# Editing a nanobody against an anti-anti-sigma factor

The target is an anti-anti-sigma factor from Pseudomonadota.

Target sequence: MPLVVTRDEDAGELIIRVTGQFDFGLHRDFRDAYRDASDVKRFVVDLQETDYMDSSALGMLLLLREHAESNVAQVELRNVRGELERILRIANFHQLFPMRG

Starting nanobody, numbered sequentially along the chain: QVQLAETGGGLVQPGGARTLSCAASESIRSMILLGWYRQAPGKPRELVAEISRRGITFYGDSLKGRFTISRDNAANTVNLQMNNLAPEDTALYYCNAERKVNGRSPEYWGQGTQVTVSS

Computed backbone of the complex, before any changes:
């Protein structure tokens, strides 16, 4: 499944794991993963199984950040490494999100 | 209930331009997401463009830079400028809005406006 959503109640986290291509094809599903989530302290985007991301994915992350700010929640990118880390750093996303390996 | 009304559809020549407009029954400033979708016969509805409250825009792959979404707060409309139209852009175009209500984000849809690009 290209998106797996889990809720870690103890940590107050909603975790969205993206598998494979993080691109335009996921736009609606990615939005649906968090749009109705309340009482979340941190939204986590888990890139451990992500093979690729494009500018659409960057836009989806920015939209998630806007949602989180409106709900006084944080957004963290997790398992960021390799080519994805390079892309995110070139786009200055390390200035916008905590990024963890 | 938010009501959305699309205008600006019609017949257009290939290579032509058209602006679609969507008027909302409530202030568009209160919407967390505003957008345009389209559906051609026999195809699933697809995202054309969307714009967030803070101005983050997102465009579907098929646009290739030909379409621009914008908000007009004074007119209380969300607009789609479409340039260099081709027959594959023929579709029913729907306005979409999303509002935050008590931890939920209900969506509202217009009835659609037809854009037909003649070959």
């Amino acid at each position: 499944m290209p998106l797996v959503v889990t809720r870690d109640e103890d940590a107050g986290e909603l975790i969205i794991r993206v598998t494979g291509q993080f691109d335009f094809g996921l736009h609606r599903d990615f939005r649906d993963a968090y749009r109705d989530a309340s009482d979340v302290k941190r939204f986590v985007v888990d890139l451990q199984e992500t093979d690729y991301m494009d500018s659409s994915a960057l836009g989806m992350l920015l939209l998630l950040r806007e949602h989180a700010e409106s709900n006084v929640a944080q957004v963290e990118l997790r398992n960021v490494r390799g080519e994805l880390e390079r892309i995110l750093r070139i786009a200055n996303f390390h200035q916008l999100f905590p990024m963890r390996g | 209930q938010v009501q959305l009304a699309e205008t600006g559809g019609g017949l257009v020549q290939p290579g032509g331009a058209r602006t679609l407009s969507c008027a909302a029954s409530e202030s568009i400033r209160s919407m967390i997401l505003l957008g345009w979708y389209r559906q051609a016969p026999g195809k699933p509805r697809e995202l054309v463009a969307e714009i967030s409250r803070r101005g983050i825009t997102f465009y579907g792959d098929s646009l290739k830079g030909r379409f621009t979404i914008s908000r007009d707060n004074a007119a209380n409309t969300v607009n789609l400028q479409m340039n260099n139209l081709a027959p594959e852009d023929t579709a029913l175009y729907y306005c979409n809005a999303e509002r935050k209500v008590n931890g939920r984000s209900p969506e509202y849809w217009g009835q659609g406006t037809q854009v037909t690009v003649s070959s």

Every structure and binding change here comes from a computational model judging predicted interfaces, and nothing has been measured.

## The three CDR loops

Would the E50H/S105R mutant lose grip on the target? Yes, its grip is predicted to loosen. In CDR2, E50 hydrogen-bonds to the target's H27, whereas H50 rests against the target's R31. In CDR3, R105 reaches the target's H67 but gives up serine's hydrogen bond to the backbone of the target's R35. Either lost bond could matter, as could the extra positive charge beside an arginine-rich surface. The starting design stays.

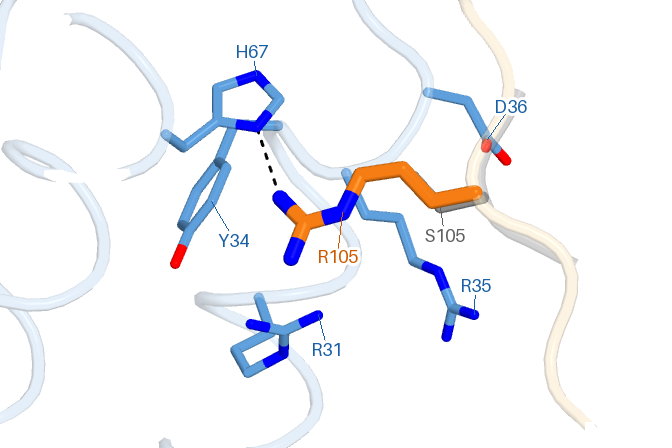
S105R near the target's R35, D36 and H67, with the old side chain in gray, the new one in orange and target residues in blue. Throughout, dashed lines are the polar contacts of just the one model drawn; only those that persist from model to model count as bonds in the text.

Does L33F/R53L compromise binding? No, predicted binding is about the same, and the edits are not kept. In CDR1, F33 lies against the target's R31 and L63, just as leucine does. In CDR2, R53 only grazes the target's E66, while L53 bonds to it through the backbone, which needs no particular side chain.

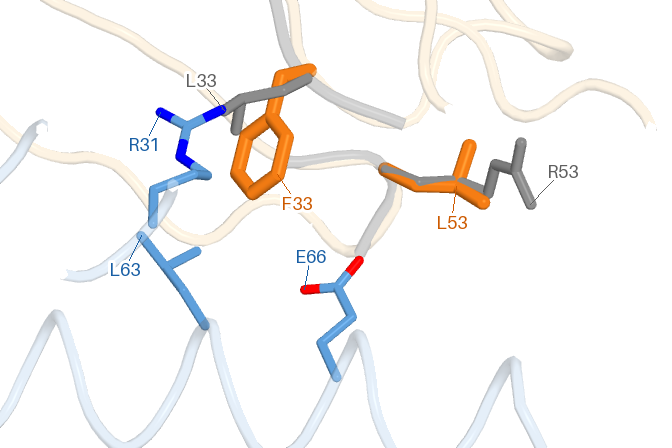
L33F and R53L with the target's R31, L63 and E66.

Does S52Y/G103I weaken the nanobody's hold? Yes, the predicted hold is far weaker, and the model cannot place the mutant reliably. S52 in CDR2 normally hydrogen-bonds to the target's E66, and G103 in CDR3 brushes the target's D36 and S38. Both edits put bulk where a tiny residue was, so crowding or a distorted loop is plausible, but neither can be singled out.

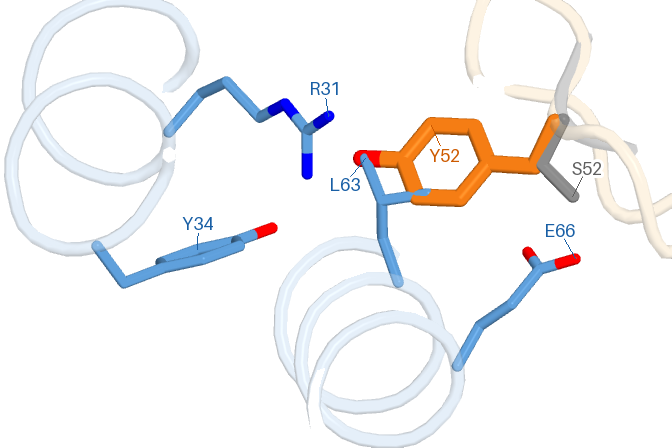
S52Y laid onto the earlier design's pose, near the target's R31, Y34, L63 and E66.

How does R53S/I56V stack up against the best design so far? It falls behind in predicted binding. S53 gains a hydrogen bond to the target's E66, but the shorter V56, also in CDR2, loses isoleucine's contact with E66 and touches only the target's L62. Hydrogen bonds in CDR3 shift too. Poorer packing may outweigh the new bond, though this pair cannot establish that.

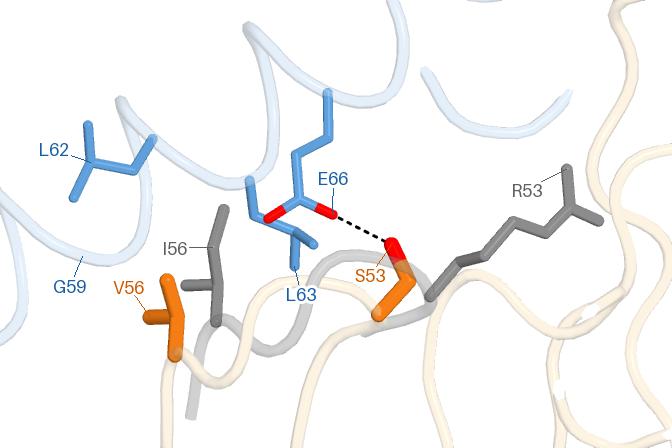
I56V and R53S with the target's G59, L62, L63 and E66.

## CDR3 and the target's R35 loop

Which way does binding move with E98R/S105R? Sharply downward in the prediction, with no trustworthy bound structure. The binder's E98 forms salt bridges with the target's R31 and R35, and S105 hydrogen-bonds to the target's loop at R35 and D36. An arginine at 98 would turn attraction into repulsion. That is a likely explanation, although S105R has now appeared in two weaker mutants and may share the blame.

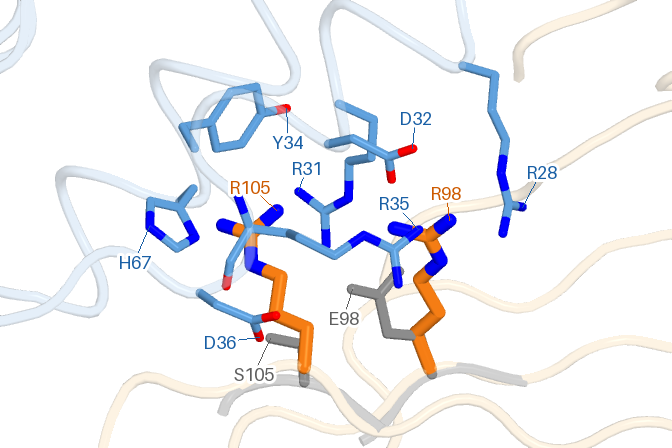
S105R and E98R laid onto the earlier design's pose, near the target's R28, R31, R35 and D36.

What affinity change is expected for K100R/R104K? An increase. R100 keeps lysine's hydrogen bond to the target's N71 and adds one to the backbone of the target's R35. K104 settles against the target's D36, which R104 hardly reaches. Both swaps preserve charge, so the gain probably comes from shape and hydrogen bonding: arginine's broad tip can serve several acceptors at once. The pair goes forward together as the best design so far.

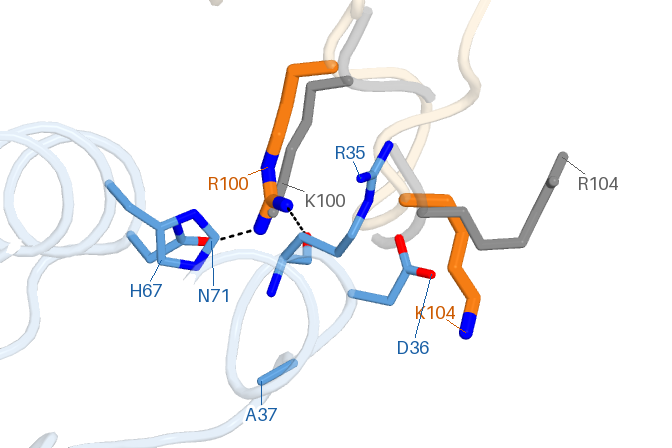
K100R and R104K with the target's R35, D36, A37 and N71.

## CDR1 and CDR2 along the target's helices

Would L33W/Y59V loosen the grip? Yes, the modelled grip is far looser. W33 touches the target's R31 and L63 as leucine does, and position 59 in CDR2 stays at the fringe of the target's F24. The binder's K104 loses contact with the target's D36, but that hardly explains so large a drop. Tryptophan may be too bulky, or valine may unsettle the nanobody itself.

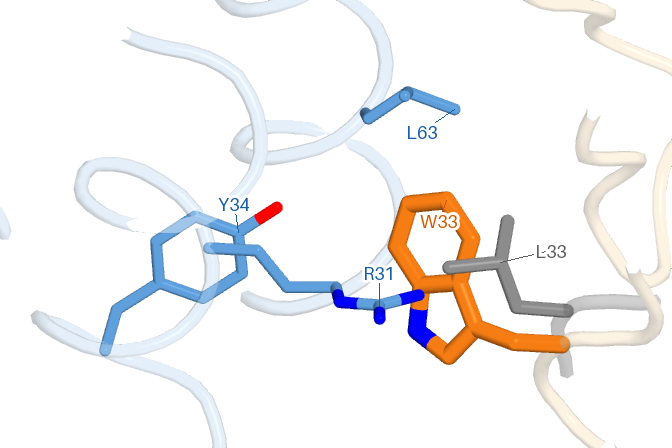
L33W with the target's R31, Y34 and L63.

Is binding compromised by L33Y alone? No, it is predicted to strengthen. Tyrosine stays against the target's R31 and, in this model, trades leucine's contact with the target's L63 for a hydrogen bond to the target's Y34. Its hydroxyl can do something that leucine and phenylalanine cannot, which may explain the gain even though the binder's S105 loses a backbone bond. L33Y joins the best design so far.

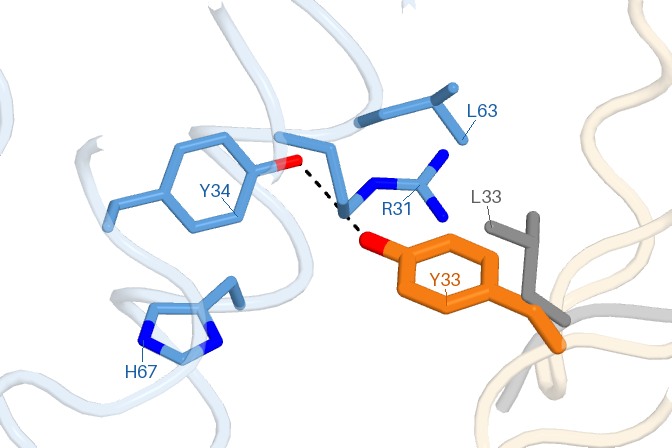
L33Y with the target's R31, Y34, L63 and H67.

Does R54K reduce the hold on the target? No, the computed hold is essentially unchanged. Lysine at this CDR2 position lies less closely against the target's E69 but keeps the salt bridge to it, along with the packing and backbone hydrogen bond to the target's E66. Either positive side chain seems to suit this acidic patch. R54 stays for now.

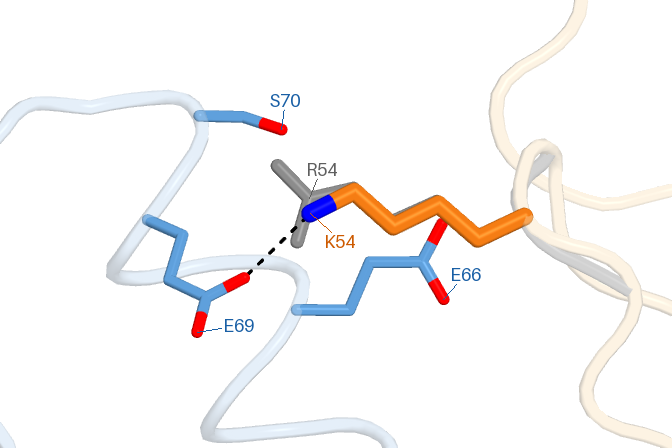
R54K with the target's E66, E69 and S70.

Where does I56V alone stand against the best design so far? Behind it, according to the model. I56 now spans the target's L62 and L63, while valine reaches only L63, and the binder's F58 also loses touch with the target's G59. Isoleucine's extra carbon appears to help cover this hydrophobic patch, which fits the earlier result with R53S/I56V. I56 stays.

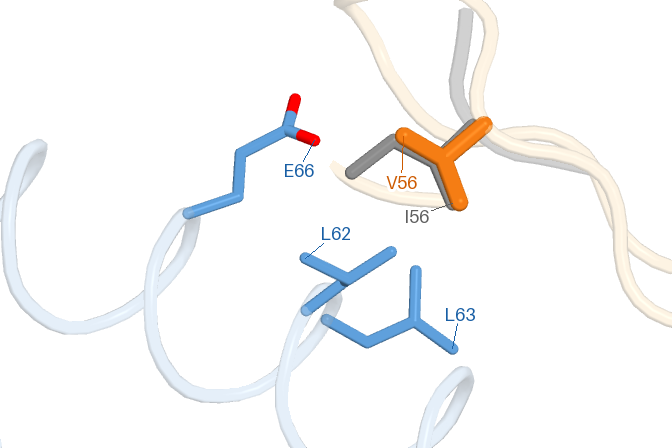
I56V with the target's L62, L63 and E66.

In which direction does Y59R push binding? Neither, as predicted binding stays roughly level. Arginine, like tyrosine, only skims the target's F24, and the binder's D61 slips away from F24 at no evident cost. Position 59 seems to offer the target little directly, and the edit is not kept.

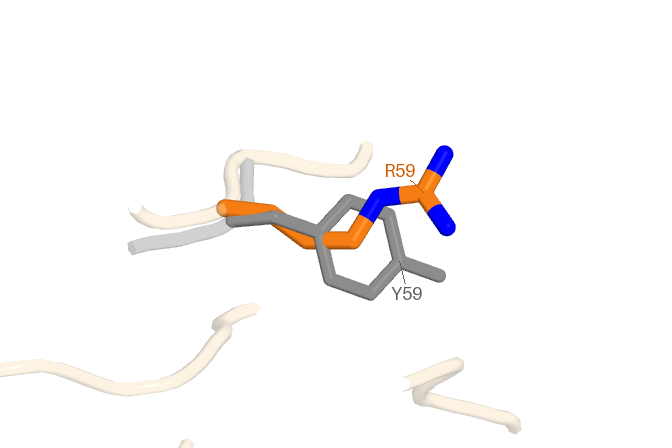
Y59R, with no target residue close enough to be drawn.

## The target's E66 and R35 patches

What should R54Y/E107F do to affinity? The model expects a large decrease and finds no convincing way to dock the mutant. The binder's R54 pairs with the target's E69, and E107 in CDR3 pairs with the target's R28 and R35. Neutral aromatic rings cannot make those salt bridges. Charge matching probably matters, though the two edits cannot be weighed separately.

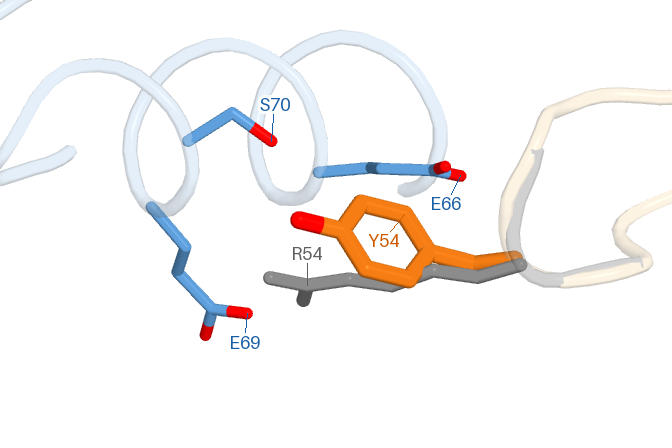
R54Y laid onto the earlier design's pose, near the target's E66, E69 and S70.

Would R53Y cost the nanobody any grip? Yes, the predicted grip loosens. R53 holds the target's E66 through a backbone hydrogen bond, whereas Y53 leans on E66 and bonds to the target's S70. Meanwhile the binder's R100 loses its hydrogen bonds to the target's R35, A37 and N71. The ring may shift the pose enough that a local gain costs more in CDR3, so R53 stays.

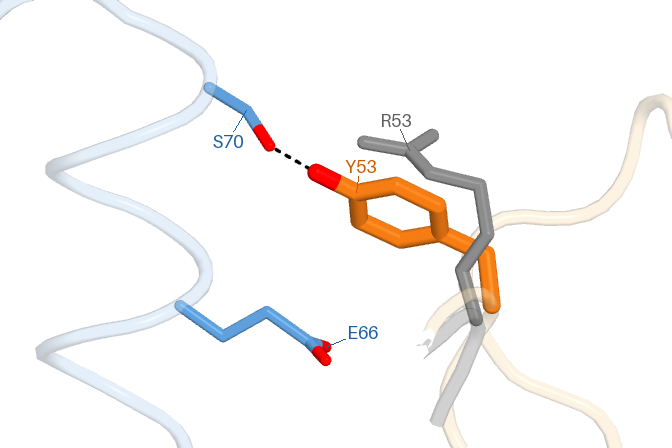
R53Y with the target's E66 and S70.

Does G103A/E107G compromise binding? Yes, severely in the prediction, and the bound arrangement becomes uncertain. G103 sits just at the edge of the target's D36 and A37, while E107G removes the salt bridges to the target's R28 and R35. Lost charge is a natural suspect, but glycine may also be needed for the loop's shape. Neither position has been changed alone.

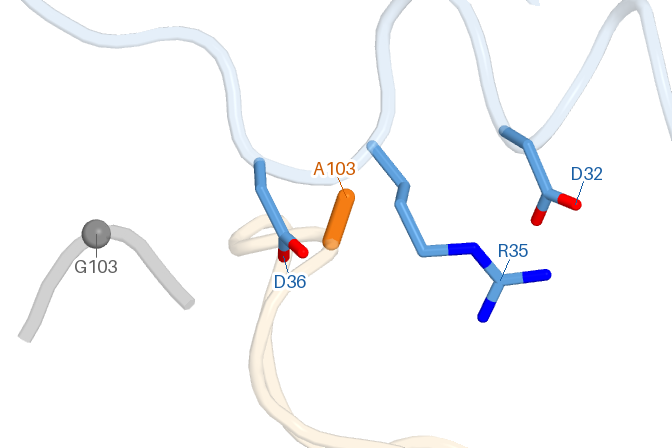
G103A laid onto the earlier design's pose, near the target's D32, R35 and D36.

Is the hold reduced by R53S/K104H? Yes, the predicted hold drops a long way, and no dependable complex emerges. Before the edits, the binder's R53 bonds through its backbone to the target's E66 and K104 lies against the target's D36. Each edit removes a positive charge near an acid, since histidine is mostly neutral. Still, R53L was tolerated in an earlier pair, and these modest contacts do not fully explain the drop.

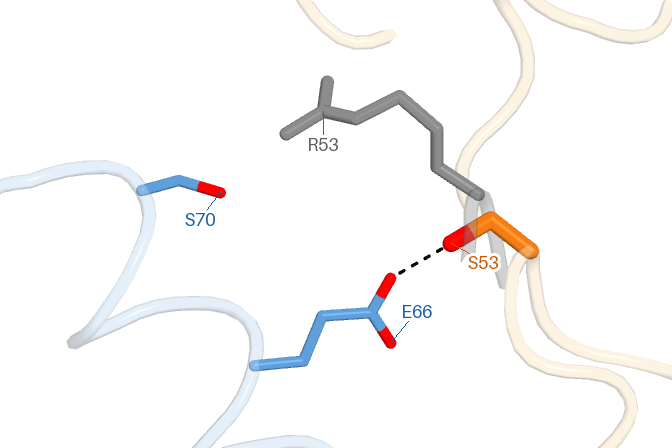
R53S with the target's E66 and S70.

## Around the target's H27, R31 and R35

How does R54K/F58L compare with the best design so far? It comes out ahead in predicted binding. K54 keeps the salt bridge to the target's E69. In CDR2, F58 spreads across the target's F24, H27, S56, G59 and M60, while L58 touches just H27 and G59. Because R54K alone made no difference, F58L is the likelier source of the gain. The shrinking contact does not explain it, though leucine may fit with less strain. Both edits are carried forward.

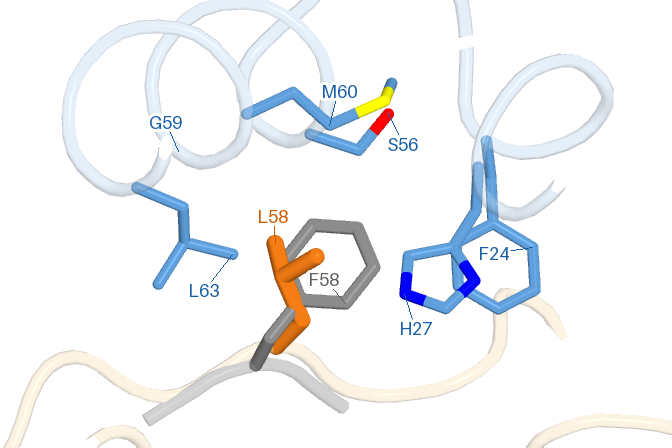
F58L with the target's F24, H27, S56, G59 and M60.

Does binding go up or down with S105G? Down, the model predicts. The binder's S105 rests on the target's R35 and hydrogen-bonds to the loop at R35 and D36, but glycine makes no lasting contact. The binder's R100 also lets go of the target's N71 and moves close to the like-charged R35, and K104 leaves the target's D36. Serine seems to hold this stretch of CDR3 in register, so it stays.

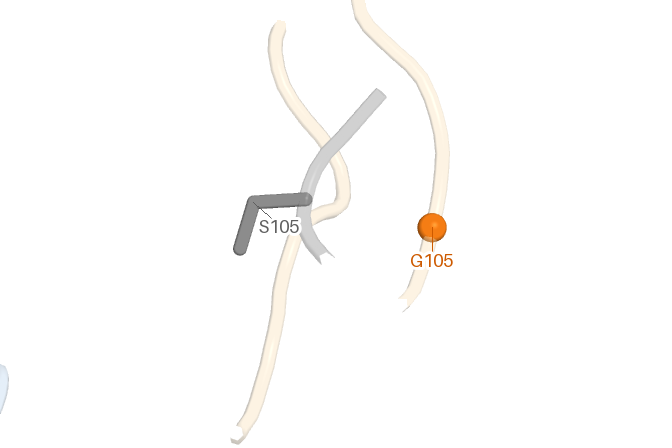
S105G, with the old binder laid onto the new pose and no target residue close enough to be drawn.

What is the expected affinity change for I32P/Y33L? An increase, and both edits are kept. In CDR1, I32 has no stable contact, and P32 only brushes the target's R31 and E66. L33 stays against R31 but gives up tyrosine's contacts with the target's Y34 and L63, and the binder's E50 loses a salt bridge to R31. These contacts do not account for the gain. Since tyrosine beat leucine earlier, proline may be helping by stiffening the loop, but it is never tested alone.

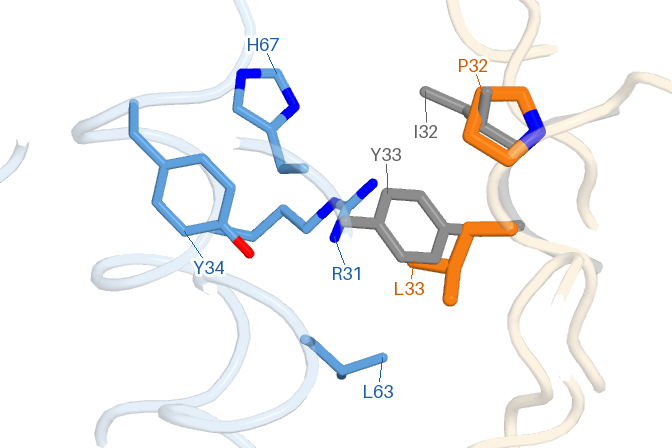
Y33L and I32P with the target's R31, Y34, L63 and H67.

## What this target wants

The best design overall carries I32P, R54K, F58L, K100R and R104K, with position 33 back at leucine. It is predicted to bind far better than the starting nanobody, through a confidently modelled interface.

Final sequence: QVQLAETGGGLVQPGGARTLSCAASESIRSMPLLGWYRQAPGKPRELVAEISRKGITLYGDSLKGRFTISRDNAANTVNLQMNNLAPEDTALYYCNAERRVNGKSPEYWGQGTQVTVSS

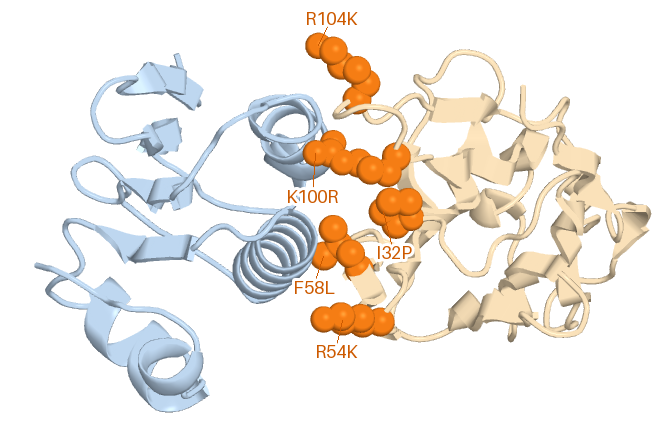
The whole final complex, with the target in pale blue, the binder in pale orange and side chains that differ from the start as orange spheres.

The predictions favor matching the target's charges. Its R28, R31 and R35 are met by the binder's E98 and E107, while its E69 takes either lysine or arginine at binder position 54. Along the target's R35 loop and N71, they favor R100 together with K104, plus a small hydrogen-bonding serine at 105.

On the helices, the favored side chains are hydrophobic and moderately sized: isoleucine at binder position 56 over the target's L62 and L63, and leucine at 58 near its F24 and H27. Against the target's R31, tyrosine at 33 does well, and leucine with proline at 32 does better. The binder's Y37, E50 and S52 supply hydrogen bonds to the target's R28, H27 and E66 respectively, and its L47 covers the target's F24 and H27, although Y37 and L47 are never edited.

The predictions argue against valine at binder position 56, tyrosine at 53 and glycine at 105. With less certainty, because the edits came in pairs, they also discourage removing the acids at 50, 98 and 107, enlarging S52 or G103, and placing tryptophan at 33. Extra contacts alone are a poor guide, since two of the predicted improvements come with a smaller footprint at an edited position.